A phenylalanine just after three consecutive glycines was the most distinctive residue of this site on the polymer-forming cytoskeletal protein from candidate division MSBL1. The binder was an antibody Fv. Every structure and outcome here, and so every conclusion about binding, was computed rather than measured.

Target: MGSEENKTVEYSGDVSGDYSGDFEVTVDFEKGRVEGTFRGGGFGIDVTGSVSDKGIKAEGSVMGQTVKISGKVSEDRSSIEGKWEVPRFGSGEWKGTKSQ

Starting design: VH: EVQLVESGAEVKKPGASVKVSCKASGYSLRGFLLHWVRQAPGQRLEWMGWILPRPDLTKYSQKFQDRVTITRDTSASTAYMELSSLRSEDTAIYYCARLKQPKRRSGRRRYSNYLDYWGQGTLVTVSS VL: QSALTQPASVSGSPGQSITISCTGTSSDKRINDGVSWFQQHPGKAPKLMLYDVSIRPSGVSSRFSGSKSGNTASLTISGLQAEDEADYYCSSSAKDAVMVFGGGTKLTVL

In silico complex, binder last:
Amino acid sequence: MGSEENKTVEYSGDVSGDYSGDFEVTVDFEKGRVEGTFRGGGFGIDVTGSVSDKGIKAEGSVMGQTVKISGKVSEDRSSIEGKWEVPRFGSGEWKGTKSQ
Amino acid sequence: EVQLVESGAEVKKPGASVKVSCKASGYSLRGFLLHWVRQAPGQRLEWMGWILPRPDLTKYSQKFQDRVTITRDTSASTAYMELSSLRSEDTAIYYCARLKQPKRRSGRRRYSNYLDYWGQGTLVTVSS
Amino acid sequence: QSALTQPASVSGSPGQSITISCTGTSSDKRINDGVSWFQQHPGKAPKLMLYDVSIRPSGVSSRFSGSKSGNTASLTISGLQAEDEADYYCSSSAKDAVMVFGGGTKLTVL
Repeated sequence: MGSEENKTVEYSGDVSGDYSGDFEVTVDFEKGRVEGTFRGGGFGIDVTGSVSDKGIKAEGSVMGQTVKISGKVSEDRSSIEGKWEVPRFGSGEWKGTKSQ
Repeated sequence: EVQLVESGAEVKKPGASVKVSCKASGYSLRGFLLHWVRQAPGQRLEWMGWILPRPDLTKYSQKFQDRVTITRDTSASTAYMELSSLRSEDTAIYYCARLKQPKRRSGRRRYSNYLDYWGQGTLVTVSS
Repeated sequence: QSALTQPASVSGSPGQSITISCTGTSSDKRINDGVSWFQQHPGKAPKLMLYDVSIRPSGVSSRFSGSKSGNTASLTISGLQAEDEADYYCSSSAKDAVMVFGGGTKLTVL
């Protein structure tokens, strides 16, 4: 049981919708930051963004298109879920649980 | 089961065009990059380009970009590669191959070459 | 020109182990985590033997293993069998999913 879990939490899970894949994100609740990688369609896309009481917002790019990630963290921080969209490529959902 | 079935062998004259089809079954064509790779007799594998059927995005090798067009018909679950202005050097077997989304890994990896299924190959012979 | 260099040929006897190398050029360092290896028997389409350097797809014998050190990836085949006689290609990916293949290595089992 790690002593650092309450400040920074790693999540992983599935990406679904117009493309299928997976993701990993690290959420730093103390600094309000999110970073990670979303994978689908043969691409891996690095994303960065923020977390607050209003949820998660993060962005990245693929082939010159902005990838928009939005979501929320459960009250106990055990799970994370949301939506992804990329103009022209499609949209979908993502959800997962703590990796560690 | 995933299958990629290509169209039959073709004989063409220099200056003509050829269009090779690749019919996919056992998966949704829209969700995967499909690569085209050729191999001249006794030569190495040579990448020509790929298509991502949604949003109908393509990328071509610099060597072929002026002569190759890759398209798809998603209702027929089929991709096509057309090569124009054929020369004798274009005599080769032409393959389509599916890029599978790689499994989850720690760390970051942006691109994959996990070509798990290949068509049987289409021989194109260019002769006068 | 190819950014990936392989030996033109290698040979071994049944039961031996052999290693095939795949080296990126110093000006094109494309050996990355996405290295794959393909086996091709005469008249057949290539078959994926390893991806992501060392991961075997379902149905590929554990006699095939892979590694990477610096700018060189390696395919090792242990317990050589006559059916292993084939051409072997490495490949790597670059930006925008562009693919590069090595020149291929003919494996002869003597």

Numbering runs sequentially along each chain. Binder residues carry VH or VL, and unprefixed residues are the target's.

At the start, that phenylalanine, F43, lay against VH L33, VH W50 and VH Y111. CDR-H2 covered the hydrophobic Y19, M63 and F89, while CDR-H3 followed the glycine-rich stretch from G40 to G44. Each candidate was made from, and compared with, the best so far, called the working design.

## Candidate 1: VH 99, 105 and 109

VH L99G, VH R105K and VH R109N together were inferior by the score. No reliable pose emerged. The original residues had at most grazed G42 and R39, so their contacts did not explain the decline.

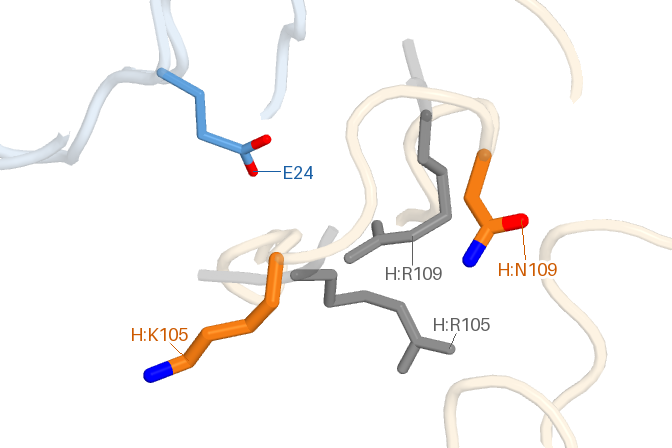
VH R105K and VH R109N overlaid on the earlier pose near E24, with old side chains gray, new ones orange and target residues blue. Each close-up shows one of several predicted models, with close polar atoms joined by dashes; some don't hold up in repeat predictions, and the text doesn't count them.

## Candidate 2: VH 101 and 102

Pairing VH Q101E with VH P102T proved inferior, and the complex could not be placed confidently. The glutamine had rested on G40 and hydrogen-bonded to the G42 backbone, while the proline only brushed D22. A glutamate side chain cannot donate to a backbone carbonyl, which may have contributed.

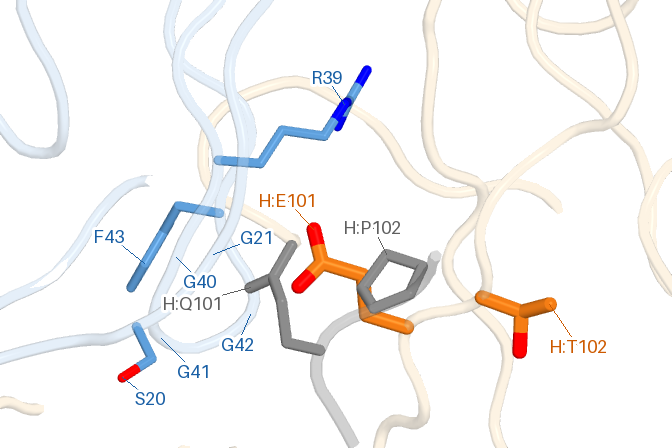
VH Q101E and VH P102T with S20, G21 and R39 through F43.

## Candidate 3: VH 33 and 106

VH L33I with VH S106R was far superior by the score and became the working design. Isoleucine met F43 as leucine had, and neither residue at VH 106 held a lasting contact. Elsewhere, VH Q101 gained packing against G42 and a hydrogen bond to the F43 backbone, and the VH P102 backbone bonded to R39. CDR-H3 may have seated better, though neither change could be credited alone.

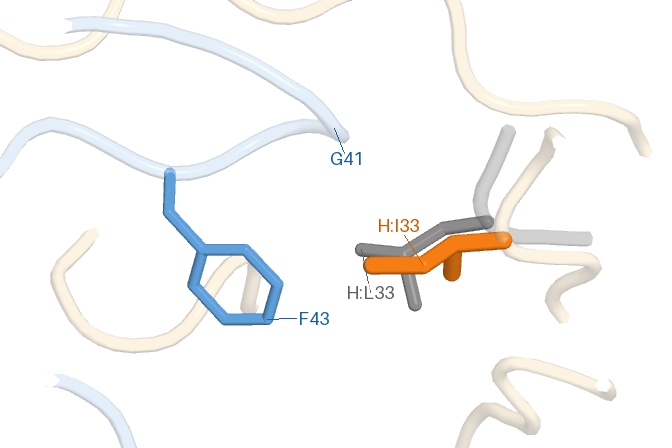
VH L33I with G41 and F43.

## Candidate 4: VH 52

On its own, VH L52V was far inferior. Leucine had spanned Y19 and F89, whereas valine touched F43 instead, and VH R104 lost a salt bridge to D22. Valine, one carbon smaller, was probably too short to bridge the two rings.

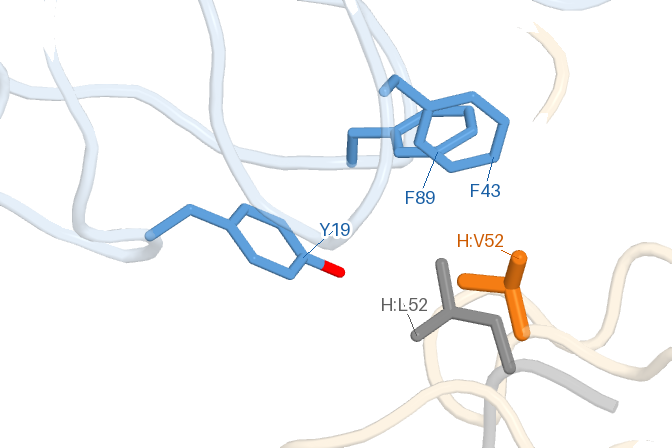
VH L52V with Y19, F43 and F89.

## Candidate 5: VH 55, 101 and 102

The score rated VH P55R, VH Q101S and VH P102Y, made together, far inferior. The replaced residues had packed against R88 and F89 and made hydrogen bonds along R39 through F43. Without a trustworthy new pose, disruption of either patch remained plausible.

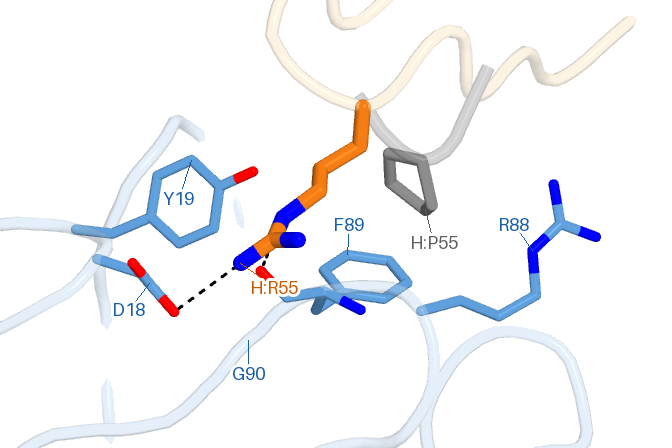
VH P55R with D18, Y19, R88, F89 and G90.

## Candidate 6: VH 54 and 111, VL 96

Combining VH R54H, VH Y111E and VL D96T gave an inferior candidate. Histidine kept the main-chain bond to Y19, which needs no particular side chain. Glutamate gave up tyrosine's packing and hydrogen bond at G44, and threonine left M63. Either loss could have mattered.

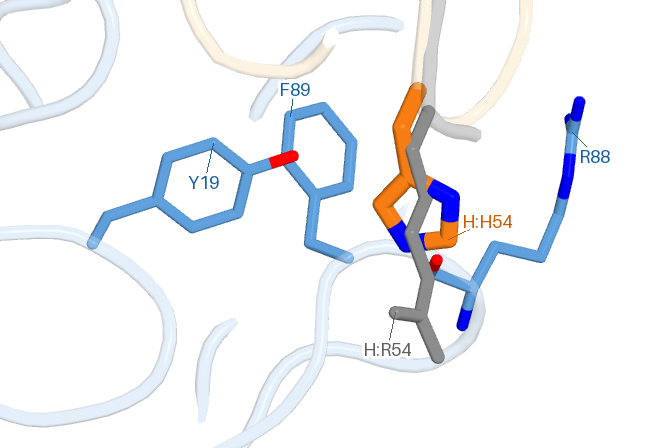
VH R54H with Y19, R88 and F89.

## Candidate 7: VH 106, 111 and 113

With VH R106T, VH Y111Q and VH N113F, the result was far inferior. VH 106 still had no stable partner, and VH 111 traded G44 for a main-chain bond to R39. Phenylalanine lay against G42 and F43 but lacked asparagine's hydrogen bond to the G42 backbone. VH Q101 also lost its bonds to G40 and G42, suggesting that the polar network had been disturbed.

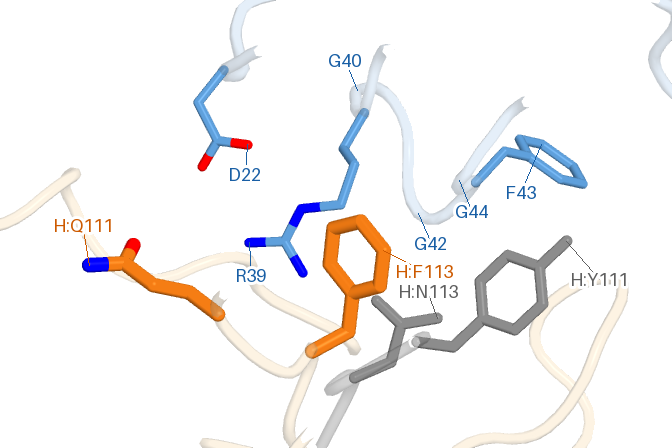
VH N113F and VH Y111Q with R39, G40, G42, F43 and G44.

## Candidate 8: VH 112

VH S112D came out about level by the score and was not kept. A hydrogen bond to R39 became a salt bridge, perhaps offset by VH P55 leaving F89 and VH R104 releasing the F23 backbone.

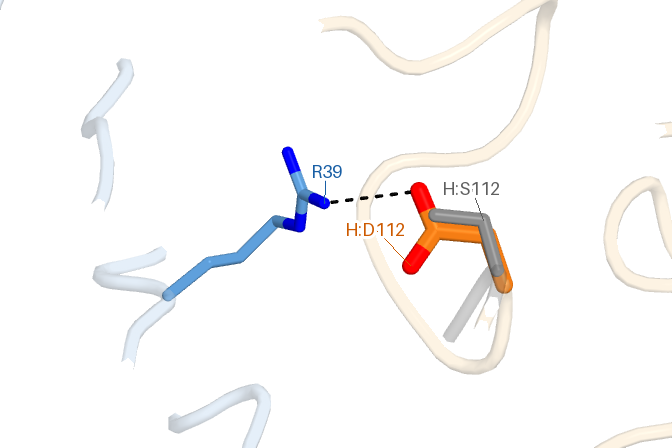
VH S112D with R39.

## Candidate 9: VL 97

The single change VL A97N was superior and was carried forward. Alanine had only skimmed G42 and F43, whereas asparagine hydrogen-bonded to the G42 backbone. Glycine leaves its backbone accessible, which probably suited a small amide. Other contacts shifted too: VH R106 reached the Q100 backbone, while VH W50 left M63.

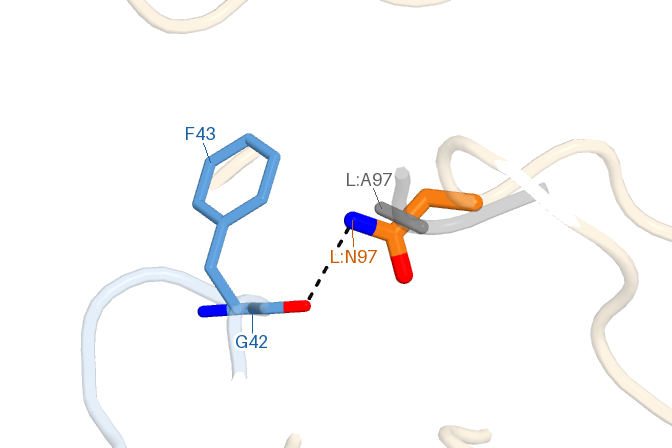
VL A97N with G42 and F43.

## Candidate 10: VH 29 and 57, VL 96

VH L29F, VH L57V and VL D96M made a superior candidate, and all entered the working design. Methionine settled against M63, a nonpolar partner that aspartate had by then scarcely reached. Valine kept M63 but lost F89, and VH 29 remained without a stable contact. VH W50 regained M63, and VH R54 bonded to the F89 backbone. Better coverage of M63 was a plausible reason, although no change was isolated.

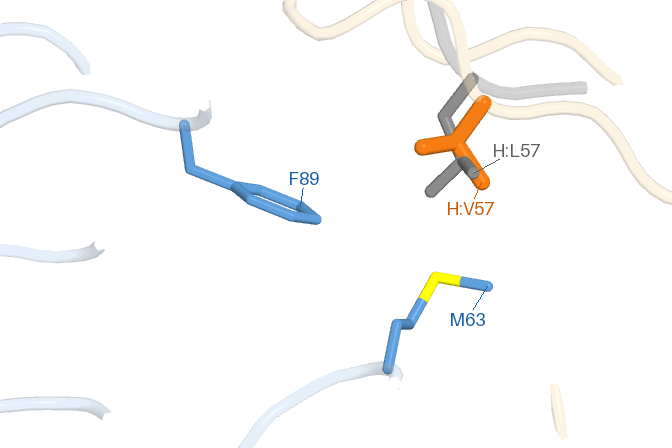
VH L57V with M63 and F89.

## Candidate 11: VH 52 and 106

VH L52N plus VH R106N was far inferior by the score. VH N52 abandoned Y19 and F89 for F43 and the G41 backbone, and VH 106 lost its bond to Q100. A polar amide was probably a poor substitute for leucine beside two aromatic rings.

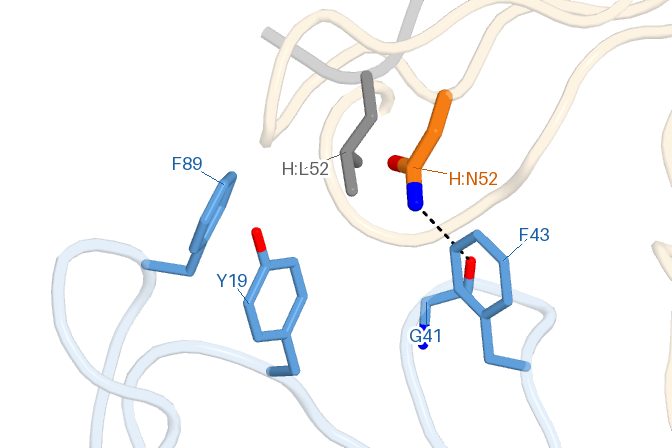
VH L52N with Y19, G41, F43 and F89.

## Candidate 12: VH 52 and 57

The candidate carrying VH L52F and VH V57I was inferior. Phenylalanine kept Y19 and F89 and added G41 and F43, while isoleucine added F89 to M63. However, VH R54 lost its bond to the F89 backbone, so the extra bulk may have crowded CDR-H2.

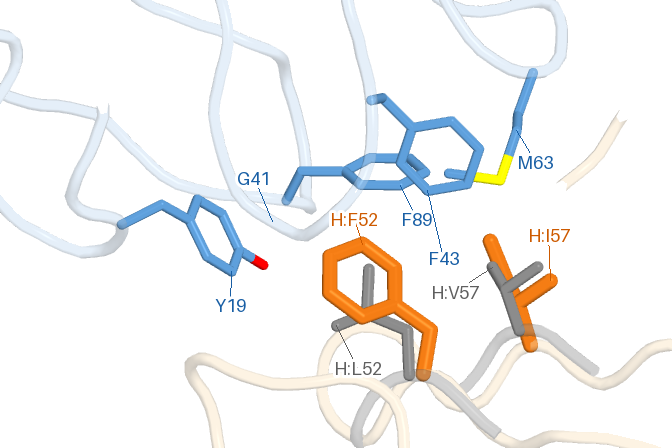
VH L52F and VH V57I with Y19, G41, F43, M63 and F89.

## Candidate 13: VL 97

VL N97G left the design far inferior. With no side chain, glycine lost the hydrogen bond to the G42 backbone and formed nothing stable in its place, supporting the inference that this bond mattered.

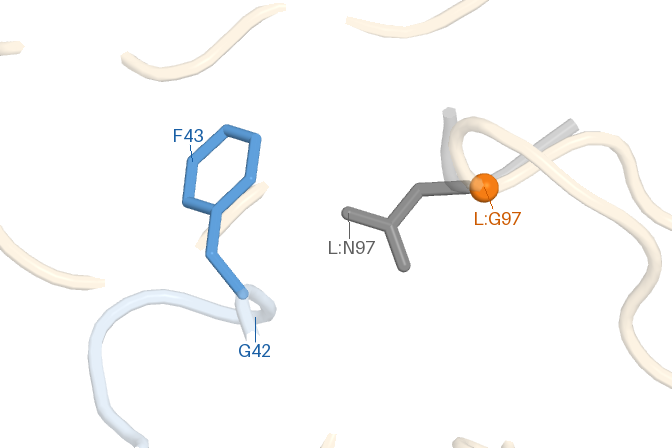
VL N97G with G42 and F43.

## Candidate 14: VH 52 and 106

Together, VH L52V and VH R106L were inferior by the score. Valine touched F43 and F89 but again missed Y19, and VH L106 lost the bond to Q100. The contacts did not clearly explain why the decline was milder than in candidate 4, which had a different parent.

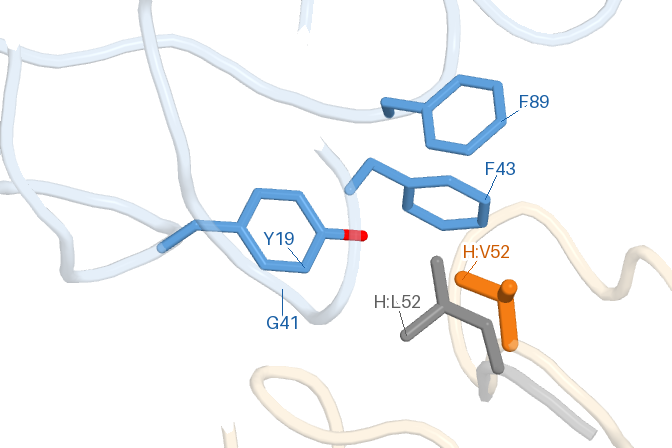
VH L52V with Y19, G41, F43 and F89.

## Candidate 15: VH 105 and 113

VH R105K with VH N113T turned out inferior. Neither residue at VH 105 engaged the target steadily. Threonine merely brushed G42, probably lacking the reach for asparagine's hydrogen bond to that backbone. VH R104 also came near R39, a potentially repulsive pairing.

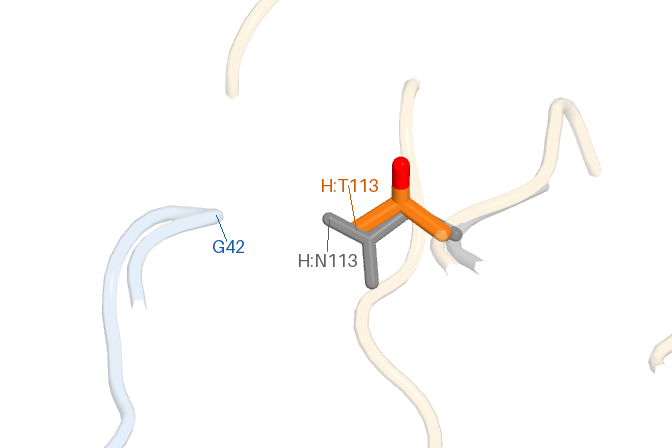
VH N113T with G42.

## Candidate 16: VH 33

The score judged VH I33F inferior. The ring kept F43 and spread onto G41 and G42, but VH W50 lost M63. A larger side chain here may have displaced its neighbours.

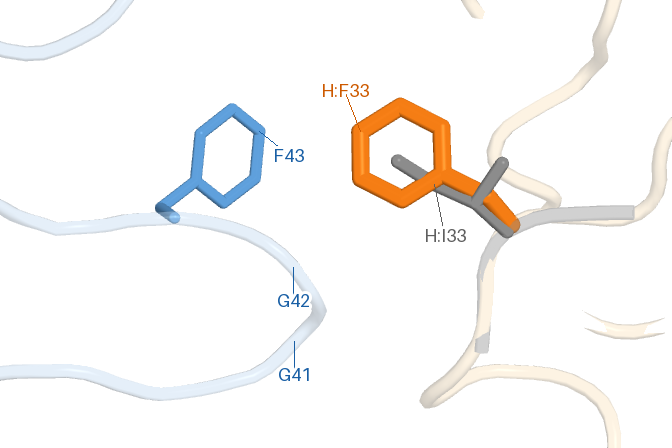
VH I33F with G41, G42 and F43.

## Candidate 17: VL 97

VL N97L was inferior to the working design. Leucine lay against G42 and F43 without asparagine's hydrogen bond, and VH Q101 lost its packing on G40. Filling the space apparently compensated only in part for the missing amide.

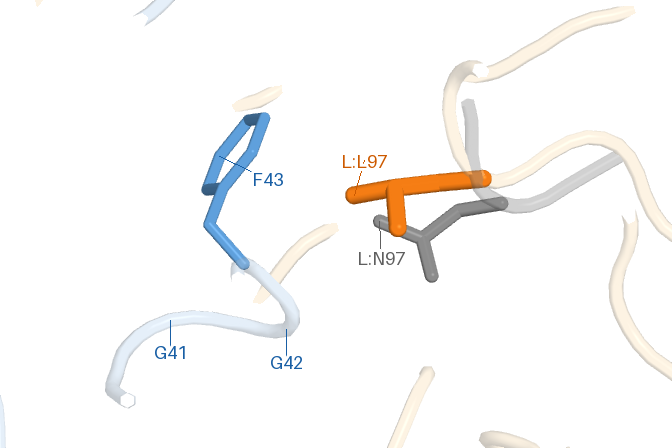
VL N97L with G41, G42 and F43.

## Candidate 18: VH 52

VH L52S produced a far inferior candidate. Serine touched F43 in place of Y19 and F89, and was probably too small and polar to span them.

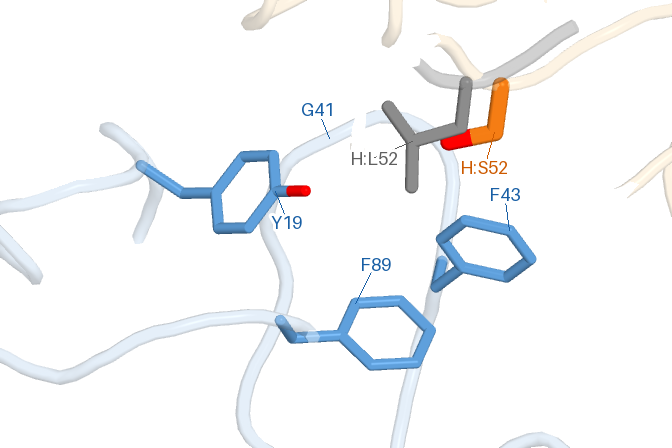
VH L52S with Y19, G41, F43 and F89.

## The final design and the target's preferences

Candidate 10 was the best overall, far superior to the start by the score and with a confidently predicted interface. It carried VH L29F, VH L33I, VH L57V, VH S106R, VL D96M and VL A97N.

Final design: VH: EVQLVESGAEVKKPGASVKVSCKASGYSFRGFILHWVRQAPGQRLEWMGWILPRPDVTKYSQKFQDRVTITRDTSASTAYMELSSLRSEDTAIYYCARLKQPKRRRGRRRYSNYLDYWGQGTLVTVSS VL: QSALTQPASVSGSPGQSITISCTGTSSDKRINDGVSWFQQHPGKAPKLMLYDVSIRPSGVSSRFSGSKSGNTASLTISGLQAEDEADYYCSSSAKMNVMVFGGGTKLTVL

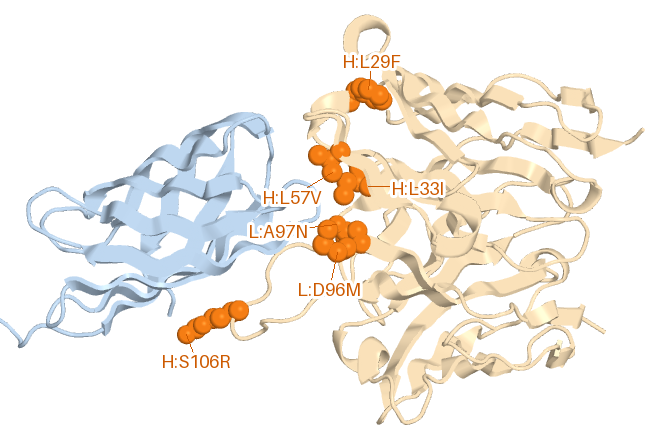
The whole final complex, with the target pale blue, the binder pale orange and side chains that differ from the start as orange spheres.

The predictions favored amide side chains facing the backbone from G40 to F43: VH Q101, VH N113 and VL N97. The evidence was cleanest for VL N97, which was tested alone. They also favored hydrophobic contacts of fitting size, with VH L52 across Y19 and F89, VH I33 on F43, VH P55 against R88 and F89, and VH V57 and VL M96 on M63. The last three were varied only alongside other changes. VH W50, bridging F43 and M63, was never varied. VH R54 and VH R104 supplied modelled salt bridges to D18 and E24.

The predictions disfavored short or polar residues at VH 52, aromatic bulk at VH 33 and possibly VH 52, and loss of the amides facing the glycines. More contact alone did not improve predicted binding, which appeared to depend on matching size at the hydrophobic patch and hydrogen bonding along the exposed backbone.